Target sequence, a thioesterase from Bacteroidota (possibly one domain of the protein): MARIKLELPENFSFKTQLTVRVTDLNYGNHMSNDVYLSYMHEARMQYLASLGFSELNLAGASVIMGDTAIVFKKECFYGDELTVEVAAAEFGTRSFDLYYRFSKTLTQELVCEAKTGMVCFDYTERKTVAVPAKFMKLANSSR

Starting sequence of the minibinder: SDDDDYEEAMIVFRYEFKGESYFLVLIQDADGNIKDAKILKSDDLSEIFSYDDEDIKERLIKYFKGEISEEELDNIIEEFREKIS

Predicted complex (target, then binder):
């Protein structure tokens, strides 16, 4: 498998803050890699809500995660506050990418860069569907 | 150390098997070598069921290298299901 490379958007319109908790640490007193998946999920939910959507209701469709890539830059420790920036990009017919940038809030050190491949889905028909135009318009205007 | 020179990455693929969602996880070093691989059982990564198994790890690594087929991946998933049931 080829080496993973992420090219993040220059501008992120949405950001939120998350604090590293003791339950998020592995042996060795730093944040475990798997916890980033949970933090990304929380940040994604907040991003969608900021535009008036949710994973179950993205302007009449739903959205699911198809794949994820996370590139770790620095360790995080208990009590670190992280700023998480989220942006949508790479719109396809039935899919789009969400990009995530994690930095330590106090120092602005880059901690992690990530991407989720999101697929628009109809749970009733159990089929992929087109990315709703309303979502795409709002996401693009915030870039 | 310079973060740009020594990046590890985690890559996760959703895989549907017998109506259930699984996530295939691999850890890649900066050169693209696969250091680790595992299966997680979850619907949305909010509740995760896992099982560490060296045989499953080695076979998953072969799958990601293209050395075994998707049919063998299905066998690996079935074995994982039995171990977490």
């Amino acid at each position: 498998m080829a080496r993973i490379k992420l090219e993040l958007p220059e501008n992120f319109s949405f950001k939120t803050q998350l604090t590293v908790r003791v339950t998020d640490l592995n042996y060795g007193n730093h944040m475990s890699n798997d916890v980033y998946l949970s933090y990304m999920h929380e940040a994604r939910m907040q991003y969608l809500a900021s535009l008036g959507f949710s994973e179950l209701n993205l302007a009449g469709a739903s959205v699911i995660m198809g794949d994820t890539a996370i590139v770790f830059k620095k360790e995080c420790f208990y009590g670190d506050e992280l700023t998480v920036e989220v942006a949508a990009a790479e719109f396809g017919t039935r899919s789009f990418d969400l990009y995530y940038r994690f930095s330590k809030t106090l120092t602005q050190e880059l901690v992690c860069e990530a991407k989720t491949g999101m697929v628009c889905f109809d749970y009733t028909e159990r089929k992929t569907v087109a990315v709703p135009a309303k979502f795409m318009k709002l996401a693009n205007s915030s870039r | 150390s310079d973060d740009d020179d020594y990046e590890e990455a985690m890559i996760v693929f959703r895989y549907e098997f017998k109506g259930e969602s699984y996530f295939l996880v691999l850890i890649q070093d900066a050169d693209g070598n696969i250091k680790d691989a595992k299966i997680l059982k979850s619907d949305d990564l909010s509740e995760i069921f896992s099982y560490d198994d060296e045989d499953i790890k080695e076979r998953l690594i072969k799958y990601f290298k293209g050395e075994i087929s998707e049919e063998e991946l299905d066998n690996i998933i079935e074995e994982f299901r039995e171990k977490i049931s």

The site centres on a target strand running from Ile64 to Phe72. It is flanked by the target's N-terminal loop, Met1 to Lys5, and by a helix bearing Asn33, Asp34, Leu37 and His41. The binder's first strand pairs with the target strand through the backbones of Glu8, Met10, Val12 and Arg14. Binder Phe23 and Leu45 rest against target Met65, while binder Leu26 and Gln28 meet the N-terminal loop.

All structures and binding outcomes described here are computed, and none comes from an experiment. Each step alters the binder and is compared with the working design, the best one up to that point.

## Step 1: positions 7, 9, 10 and 38

E7N+A9M+M10L+K38Q is predicted to be harmful. Binder Met10 spans target Asn33, Asp34, Leu37, Ile70 and Phe72, whereas the shorter, branched leucine gives up Asp34 and Leu37. New bonds from binder Asn7 to target Phe72 and Lys73, and a contact from binder Met9 to target Ile4, apparently do not compensate. The lost reach toward the helix is a plausible cause, though it is not tested alone. The starting design stays.

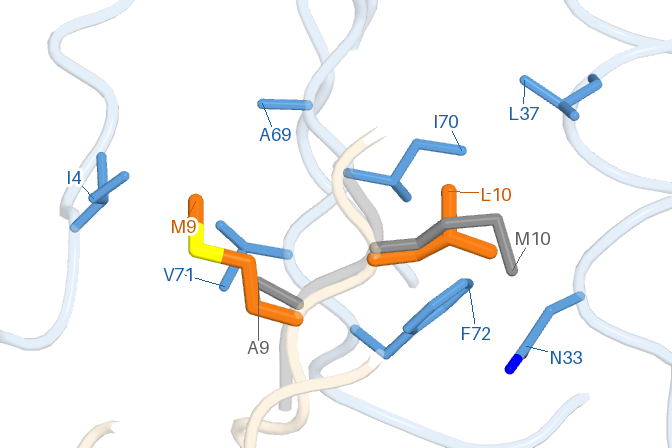
M10L and A9M near target Ile4, Leu37, Ile70 and Phe72, with old side chains gray, new ones orange and target residues blue. Each close-up shows one of several predicted models, with close polar atoms joined by dashes; a bond that most other predictions lack is treated as absent in the text.

## Step 2: position 12

V12A is expected to enhance affinity and enters the working design. Alanine keeps the backbone hydrogen bond to target Thr68 but gives up valine's packing against that residue. Elsewhere, binder Tyr6 gains contact with target Lys73, and binder Glu8 with target Phe72. The strand may settle better without valine, although the local contacts do not show why.

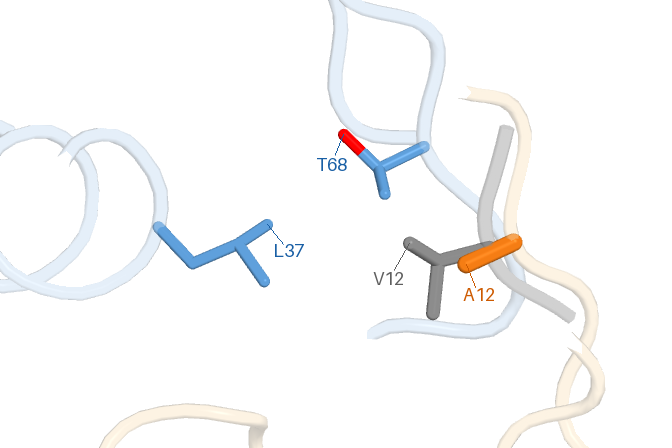
V12A beside target Leu37 and Thr68.

## Step 3: position 8

With E8L, predicted binding is unchanged, and the change is not kept. Leucine preserves the backbone bond to target Phe72, but loses glutamate's packing against that residue and its hydrogen bond to target Asn33. These side-chain contacts therefore seem dispensable.

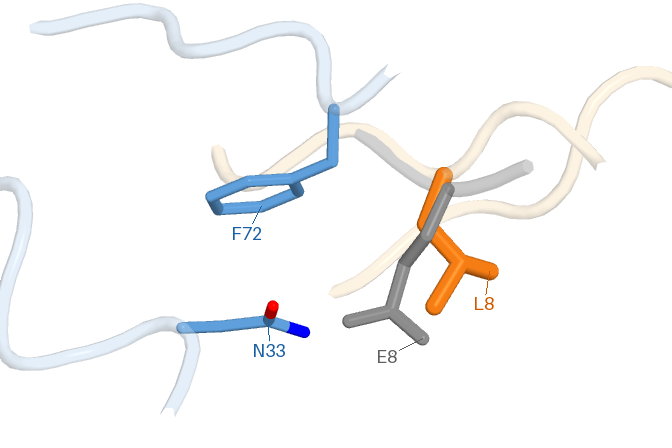
E8L beside target Asn33 and Phe72.

## Step 4: positions 7, 12, 23 and 45

E7Q+A12P+F23K+L45V is predicted to be severely damaging and is dropped. The complex cannot be modelled reliably, so the new contacts are unknown. Proline lacks an amide hydrogen and probably disrupts pairing with target Thr68. Lysine also puts a charge where binder Phe23 covered the nonpolar target Met65, and either change could contribute.

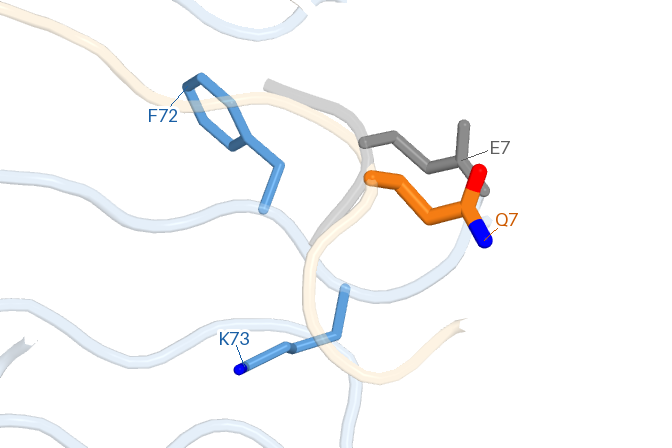
E7Q beside target Phe72 and Lys73.

## Step 5: positions 5, 27, 44 and 49

D5E+I27V+D44N+F49Y is predicted to be harmless but brings no gain, so the working design stands. Binder positions 27 and 49 make no lasting contact before or after. The two loop aspartates only graze the target, and their replacements touch it even less. Conservative changes at such peripheral sites seem to matter little.

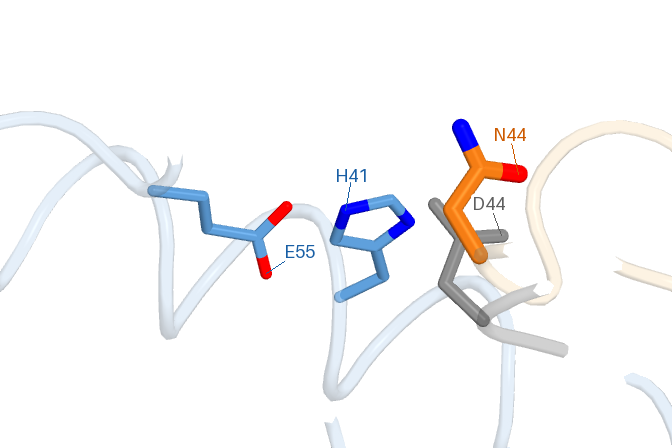
D44N near target His41 and Glu55.

## Step 6: position 45

L45P is predicted to be tolerated, with no advantage, and is not retained. Proline covers target Leu37 and Met65 just as leucine does, so its nonpolar ring appears to be an adequate substitute in this binder loop.

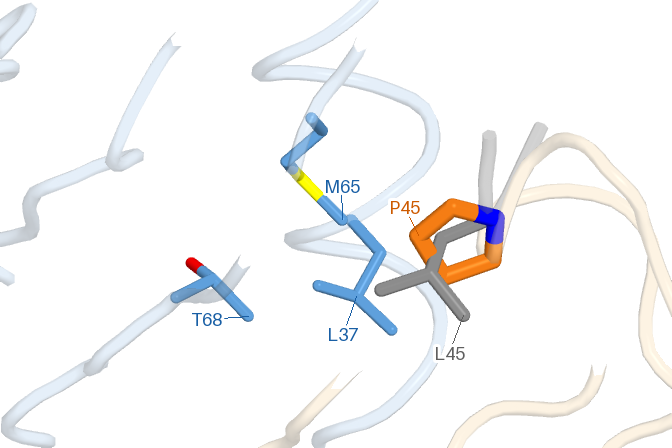
L45P beside target Leu37, Met65 and Thr68.

## Step 7: positions 8 and 14

E8N+R14Y is expected to reduce affinity and is set aside. Binder Arg14 lies against target Ile64 and Gly66 and hydrogen-bonds to the backbone of target Met65. Tyrosine keeps only the Gly66 contacts, and the binder moves on the target. Binder Asn8 loses the same side-chain contacts that Leu8 lost harmlessly in step 3, making the arginine replacement the likelier cause.

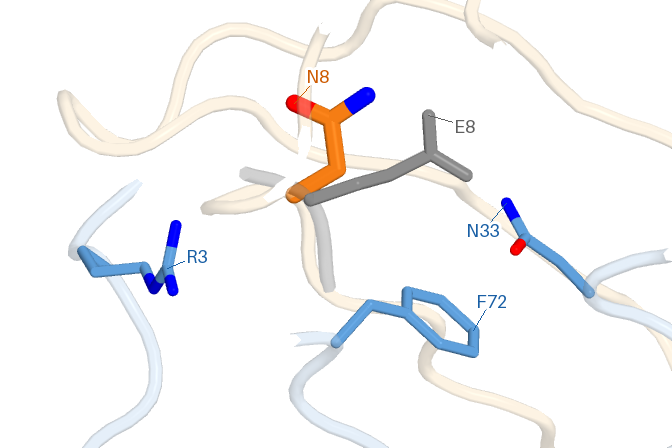
E8N near target Arg3, Asn33 and Phe72.

## Step 8: positions 9 and 46

Predicted binding is sharply reduced by A9P+S46P, and the pair is discarded. No dependable bound structure emerges. Binder Ala9 sits within the pairing strand against target Ile4 and Val71, where proline would probably distort the backbone. Binder Ser46 only brushes target His41, but a proline there might also reshape its loop.

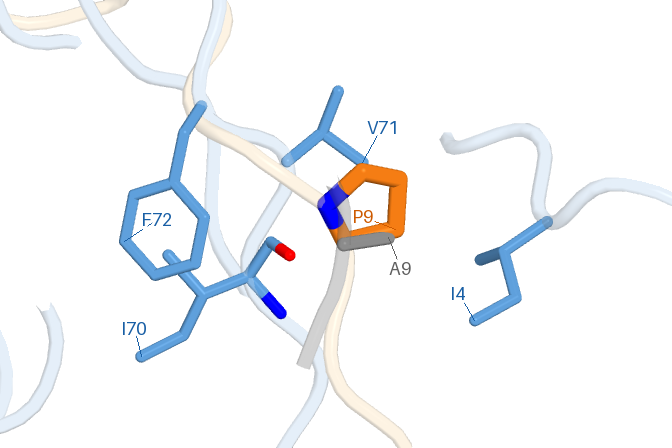
A9P laid onto the earlier design's pose, with target Ile4, Ile70, Val71 and Phe72.

## Step 9: positions 12 and 44

A12T+D44V leaves predicted binding about level and is not adopted. Threonine keeps the backbone bond to target Thr68 and adds another hydrogen bond to it. Binder Val44 loses aspartate's faint contacts, and binder Leu45 slips off target Met65. Since threonine is close to valine in size, smallness alone is unlikely to explain step 2.

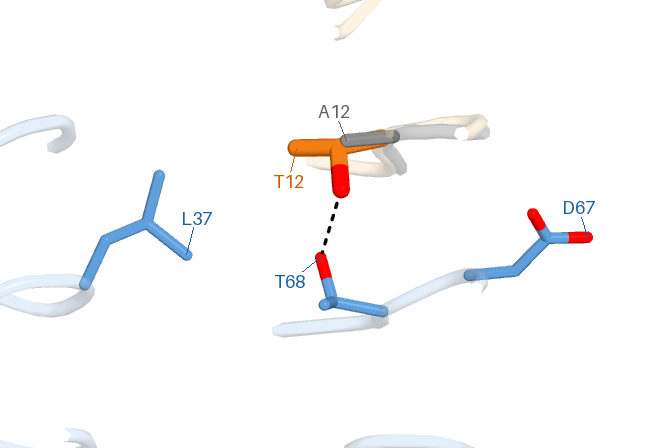
A12T beside target Leu37, Asp67 and Thr68.

## Step 10: positions 6 and 27

Y6S+I27V is predicted to be very harmful and is rejected. Binder Tyr6 lies against target Arg3, Val71 and Lys73 and bonds to the backbone of target Ile4, bridging the N-terminal loop and the strand. Serine holds none of these contacts. The binder repositions, with its Met10 now pairing with target Phe72, which suggests a slipped strand register. I27V was tolerated in step 5, so loss of the tyrosine is the probable cause.

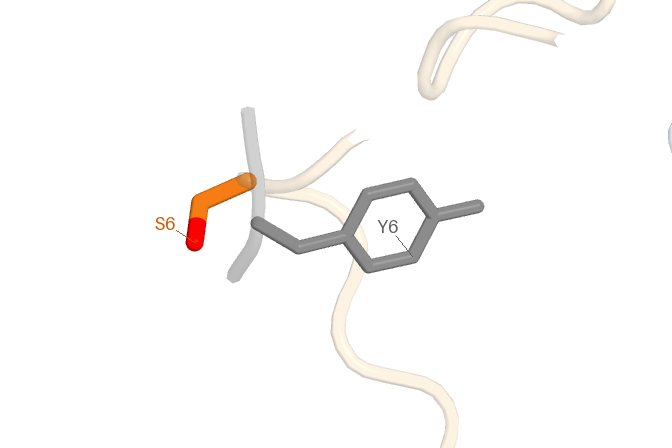
Y6S with the old binder laid onto the new pose, where no target residue is close enough to be drawn.

## Step 11: positions 2, 9, 11 and 48

D2N+A9L+I11K+I48L is predicted to be tolerated, without displacing the working design. Binder Leu9 keeps target Ile4 but loses Val71, and binder Lys11 leaves Ile4 to skim target Thr68 and Ala69. Binder positions 2 and 48 remain marginal. A new salt bridge from binder Glu7 to target Lys73 may offset the lost packing.

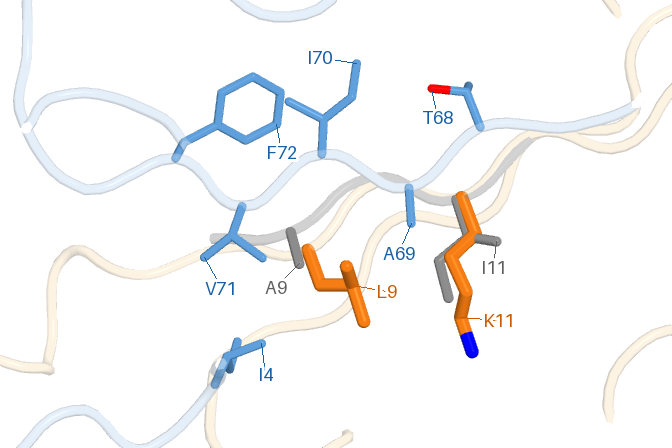
A9L and I11K near target Ile4, Thr68, Ala69 and Val71.

## Step 12: positions 4 and 25

D4N+V25L is predicted to be advantageous, and both changes are carried forward. Binder Asn4 keeps aspartate's backbone bond to target Arg3 and adds packing against target Lys5. Position 25, in the binder's second strand, has no stable target contact as either residue, so any effect is presumably through the fold. The two contributions cannot be separated.

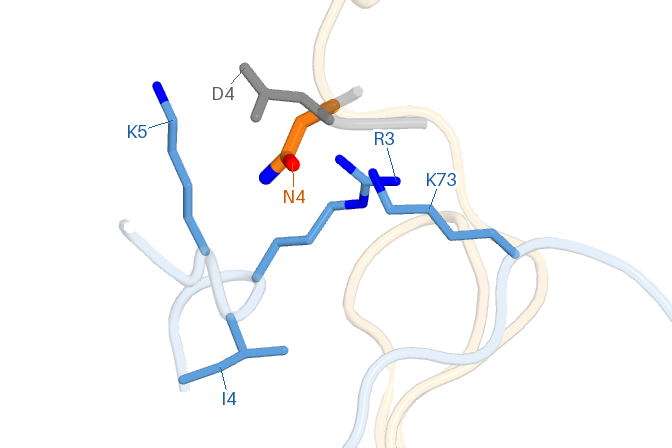
D4N beside target Arg3, Ile4, Lys5 and Lys73.

## Step 13: position 30

A30K makes no appreciable difference to predicted binding and is left out. Alanine's backbone bond to target Arg3 gives way to a glancing contact from lysine. This binder loop position seems to contribute little by itself.

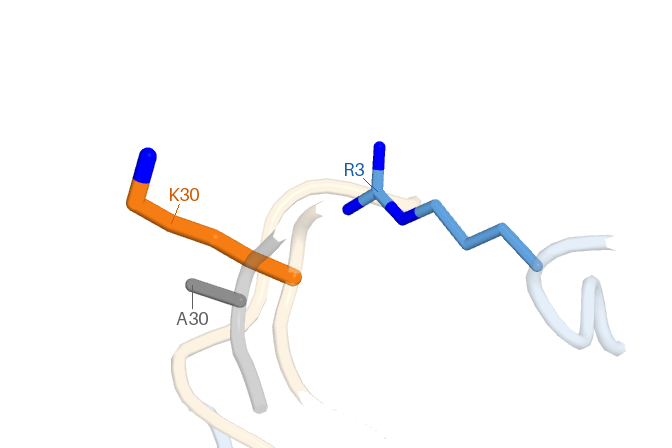
A30K beside target Arg3.

## Step 14: positions 12, 14, 28 and 44

A12S+R14T+Q28V+D44V is expected to reduce affinity greatly and is abandoned. Binder Ser12 still pairs with target Thr68, but the short Thr14 loses arginine's hold on target Ile64, Met65 and Gly66. Binder Val28 touches target Met1, yet cannot replace glutamine's hydrogen bonds to the backbone of target Ala2 and Ile4. Binder Val44 sits clear of the target, and neighbouring Leu45 leaves target Leu37 and Met65. The losses at 14 and 28 are the leading suspects, since D44V was tolerated in step 9.

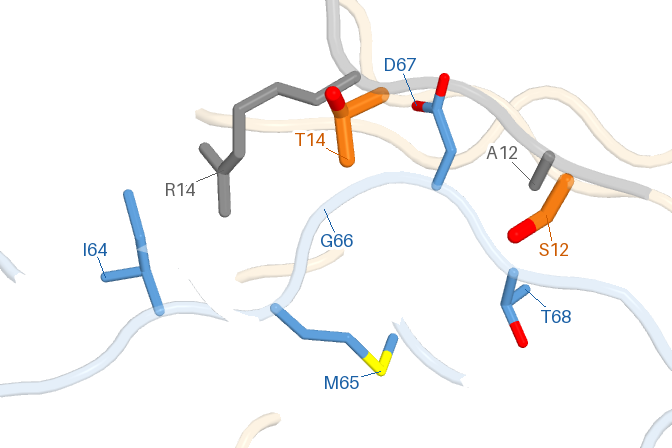
R14T and A12S along target Ile64 to Thr68.

## Step 15: position 45

L45P, now made in the design carrying D4N+V25L, is predicted to be damaging and is not kept. Proline retains target Met65 but this time loses target Leu37. At the far end of the interface, binder Asn4 lets go of target Arg3 and Lys5, and binder Tyr6 moves from Arg3 toward target Phe72, Lys74 and Glu75. The contrast with step 6 suggests that this proline's effect depends on the surrounding sequence.

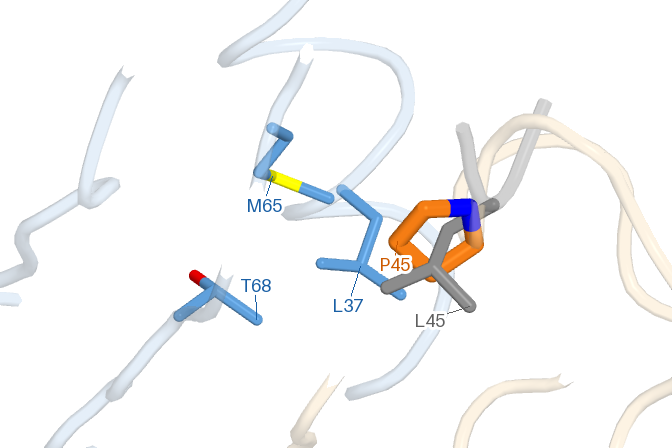
L45P with target Leu37, Met65 and Thr68.

## Step 16: positions 9 and 64

Predicted binding is reduced with A9M+F64V, so the working design holds. Methionine adds target Ile4 to alanine's contact with target Val71, and Val64 in the binder's helix comes to rest on target Met1. However, binder Asn4 and Tyr6 lose their hydrogen bonds to the target's N-terminal loop. Methionine may displace that loop, or removing phenylalanine may loosen the binder's core. Leucine was tolerated at position 9, so bulk there is not a sufficient explanation.

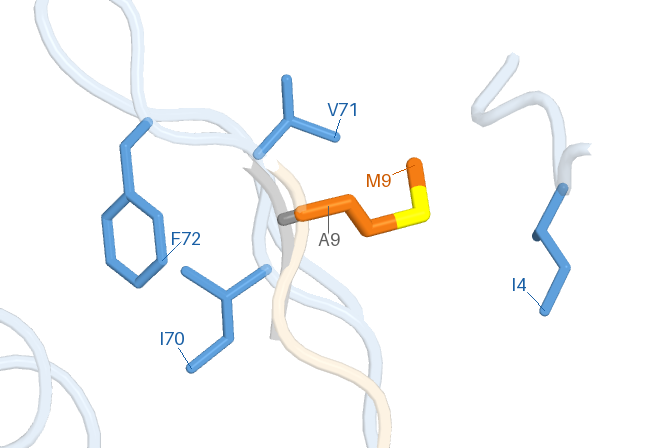
A9M beside target Ile4, Ile70, Val71 and Phe72.

## Step 17: positions 11, 30, 45 and 48

I11Q+A30K+L45P+I48Y is predicted to be helpful and becomes the working design. Binder Gln11 keeps isoleucine's contact with target Ile4 and extends to Ala69. Binder Lys30 retains the backbone bond to target Arg3, Pro45 covers both target Leu37 and Met65, and Tyr48 brushes target Asp34. Binder Asp44 now meets target His41 and forms a salt bridge with target Arg44, which may outweigh binder Gln28's lost bond to target Ile4. Neither A30K nor L45P helped alone, so the gain may lie in the other changes or in the combination.

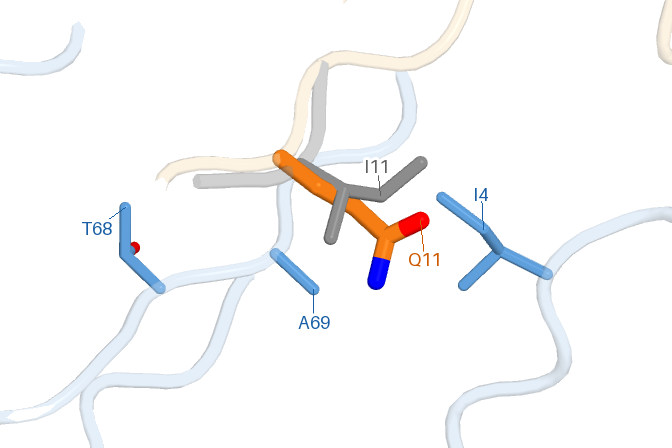
I11Q beside target Ile4, Thr68 and Ala69.

## Step 18: positions 23 and 45

F23M+P45K is expected to reduce affinity and is not taken up. Binder Met23 still touches target Met65, as phenylalanine did. Binder Lys45, however, leaves target Leu37 and Met65 and only grazes His41, while binder Asp44 loses His41 and its salt bridge to target Arg44. A charged side chain probably suits this nonpolar patch poorly, although the methionine may share responsibility.

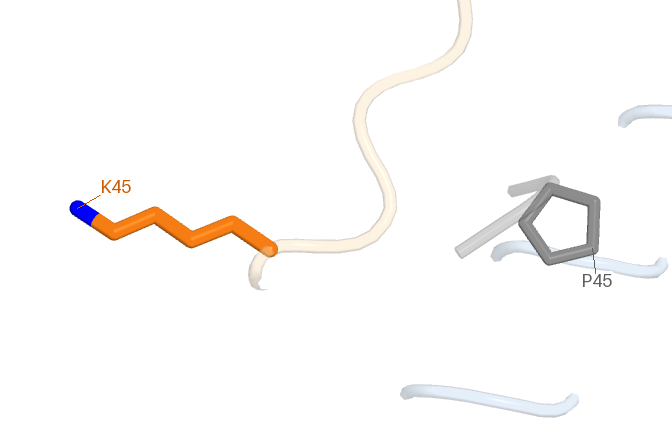
P45K with the old binder laid onto the new pose, where no target residue lies near enough to be drawn.

## The resulting design and the target's preferences

The best design comes from step 17 and carries D4N+I11Q+A12 in place of the starting residues, along with four further changes; in full, it is D4N+I11Q+V12A+V25L+A30K+L45P+I48Y. Its predicted binding is greatly improved over the start, and its interface is modelled with confidence.

Final binder sequence: SDDNDYEEAMQAFRYEFKGESYFLLLIQDKDGNIKDAKILKSDDPSEYFSYDDEDIKERLIKYFKGEISEEELDNIIEEFREKIS

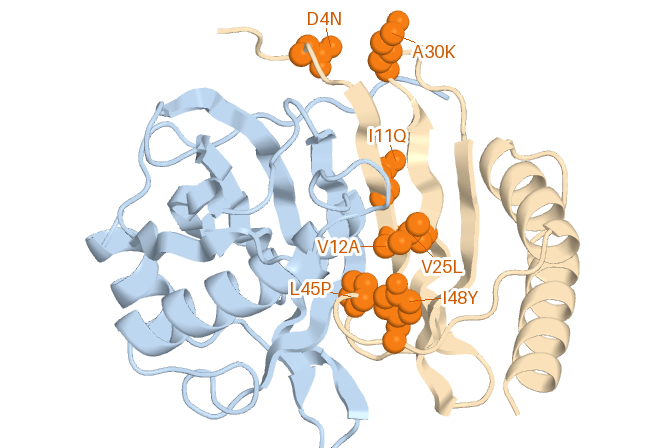
The final complex, with the target pale blue, the binder pale orange and side chains that differ from the start as orange spheres.

The predictions favor an unbroken binder strand, from position 7 to 14, paired with target Gly66 to Phe72. Along it, they favor methionine at 10 to reach the target helix, and alanine over valine at 12, with threonine also accepted. Positions 8, 9 and 11 allow some variety. The strand appears to be secured at one end by the aromatic Tyr6, which bridges target Arg3, Val71 and Lys73, and at the other by the long, hydrogen-bonding Arg14, which reaches target Ile64 to Gly66.

Beside the strand, the favored designs keep nonpolar side chains at binder positions 23 and 45 over target Met65 and Leu37, with proline at 45 suitable only in some sequences. The best design also places binder Asp44 opposite target Arg44, and binder Asn4 and Gln28 against the N-terminal loop. The predictions argue against proline in the pairing strand, a small residue at 6, replacing Arg14, and lysine over the Met65 patch, although each of these is tested only alongside other changes.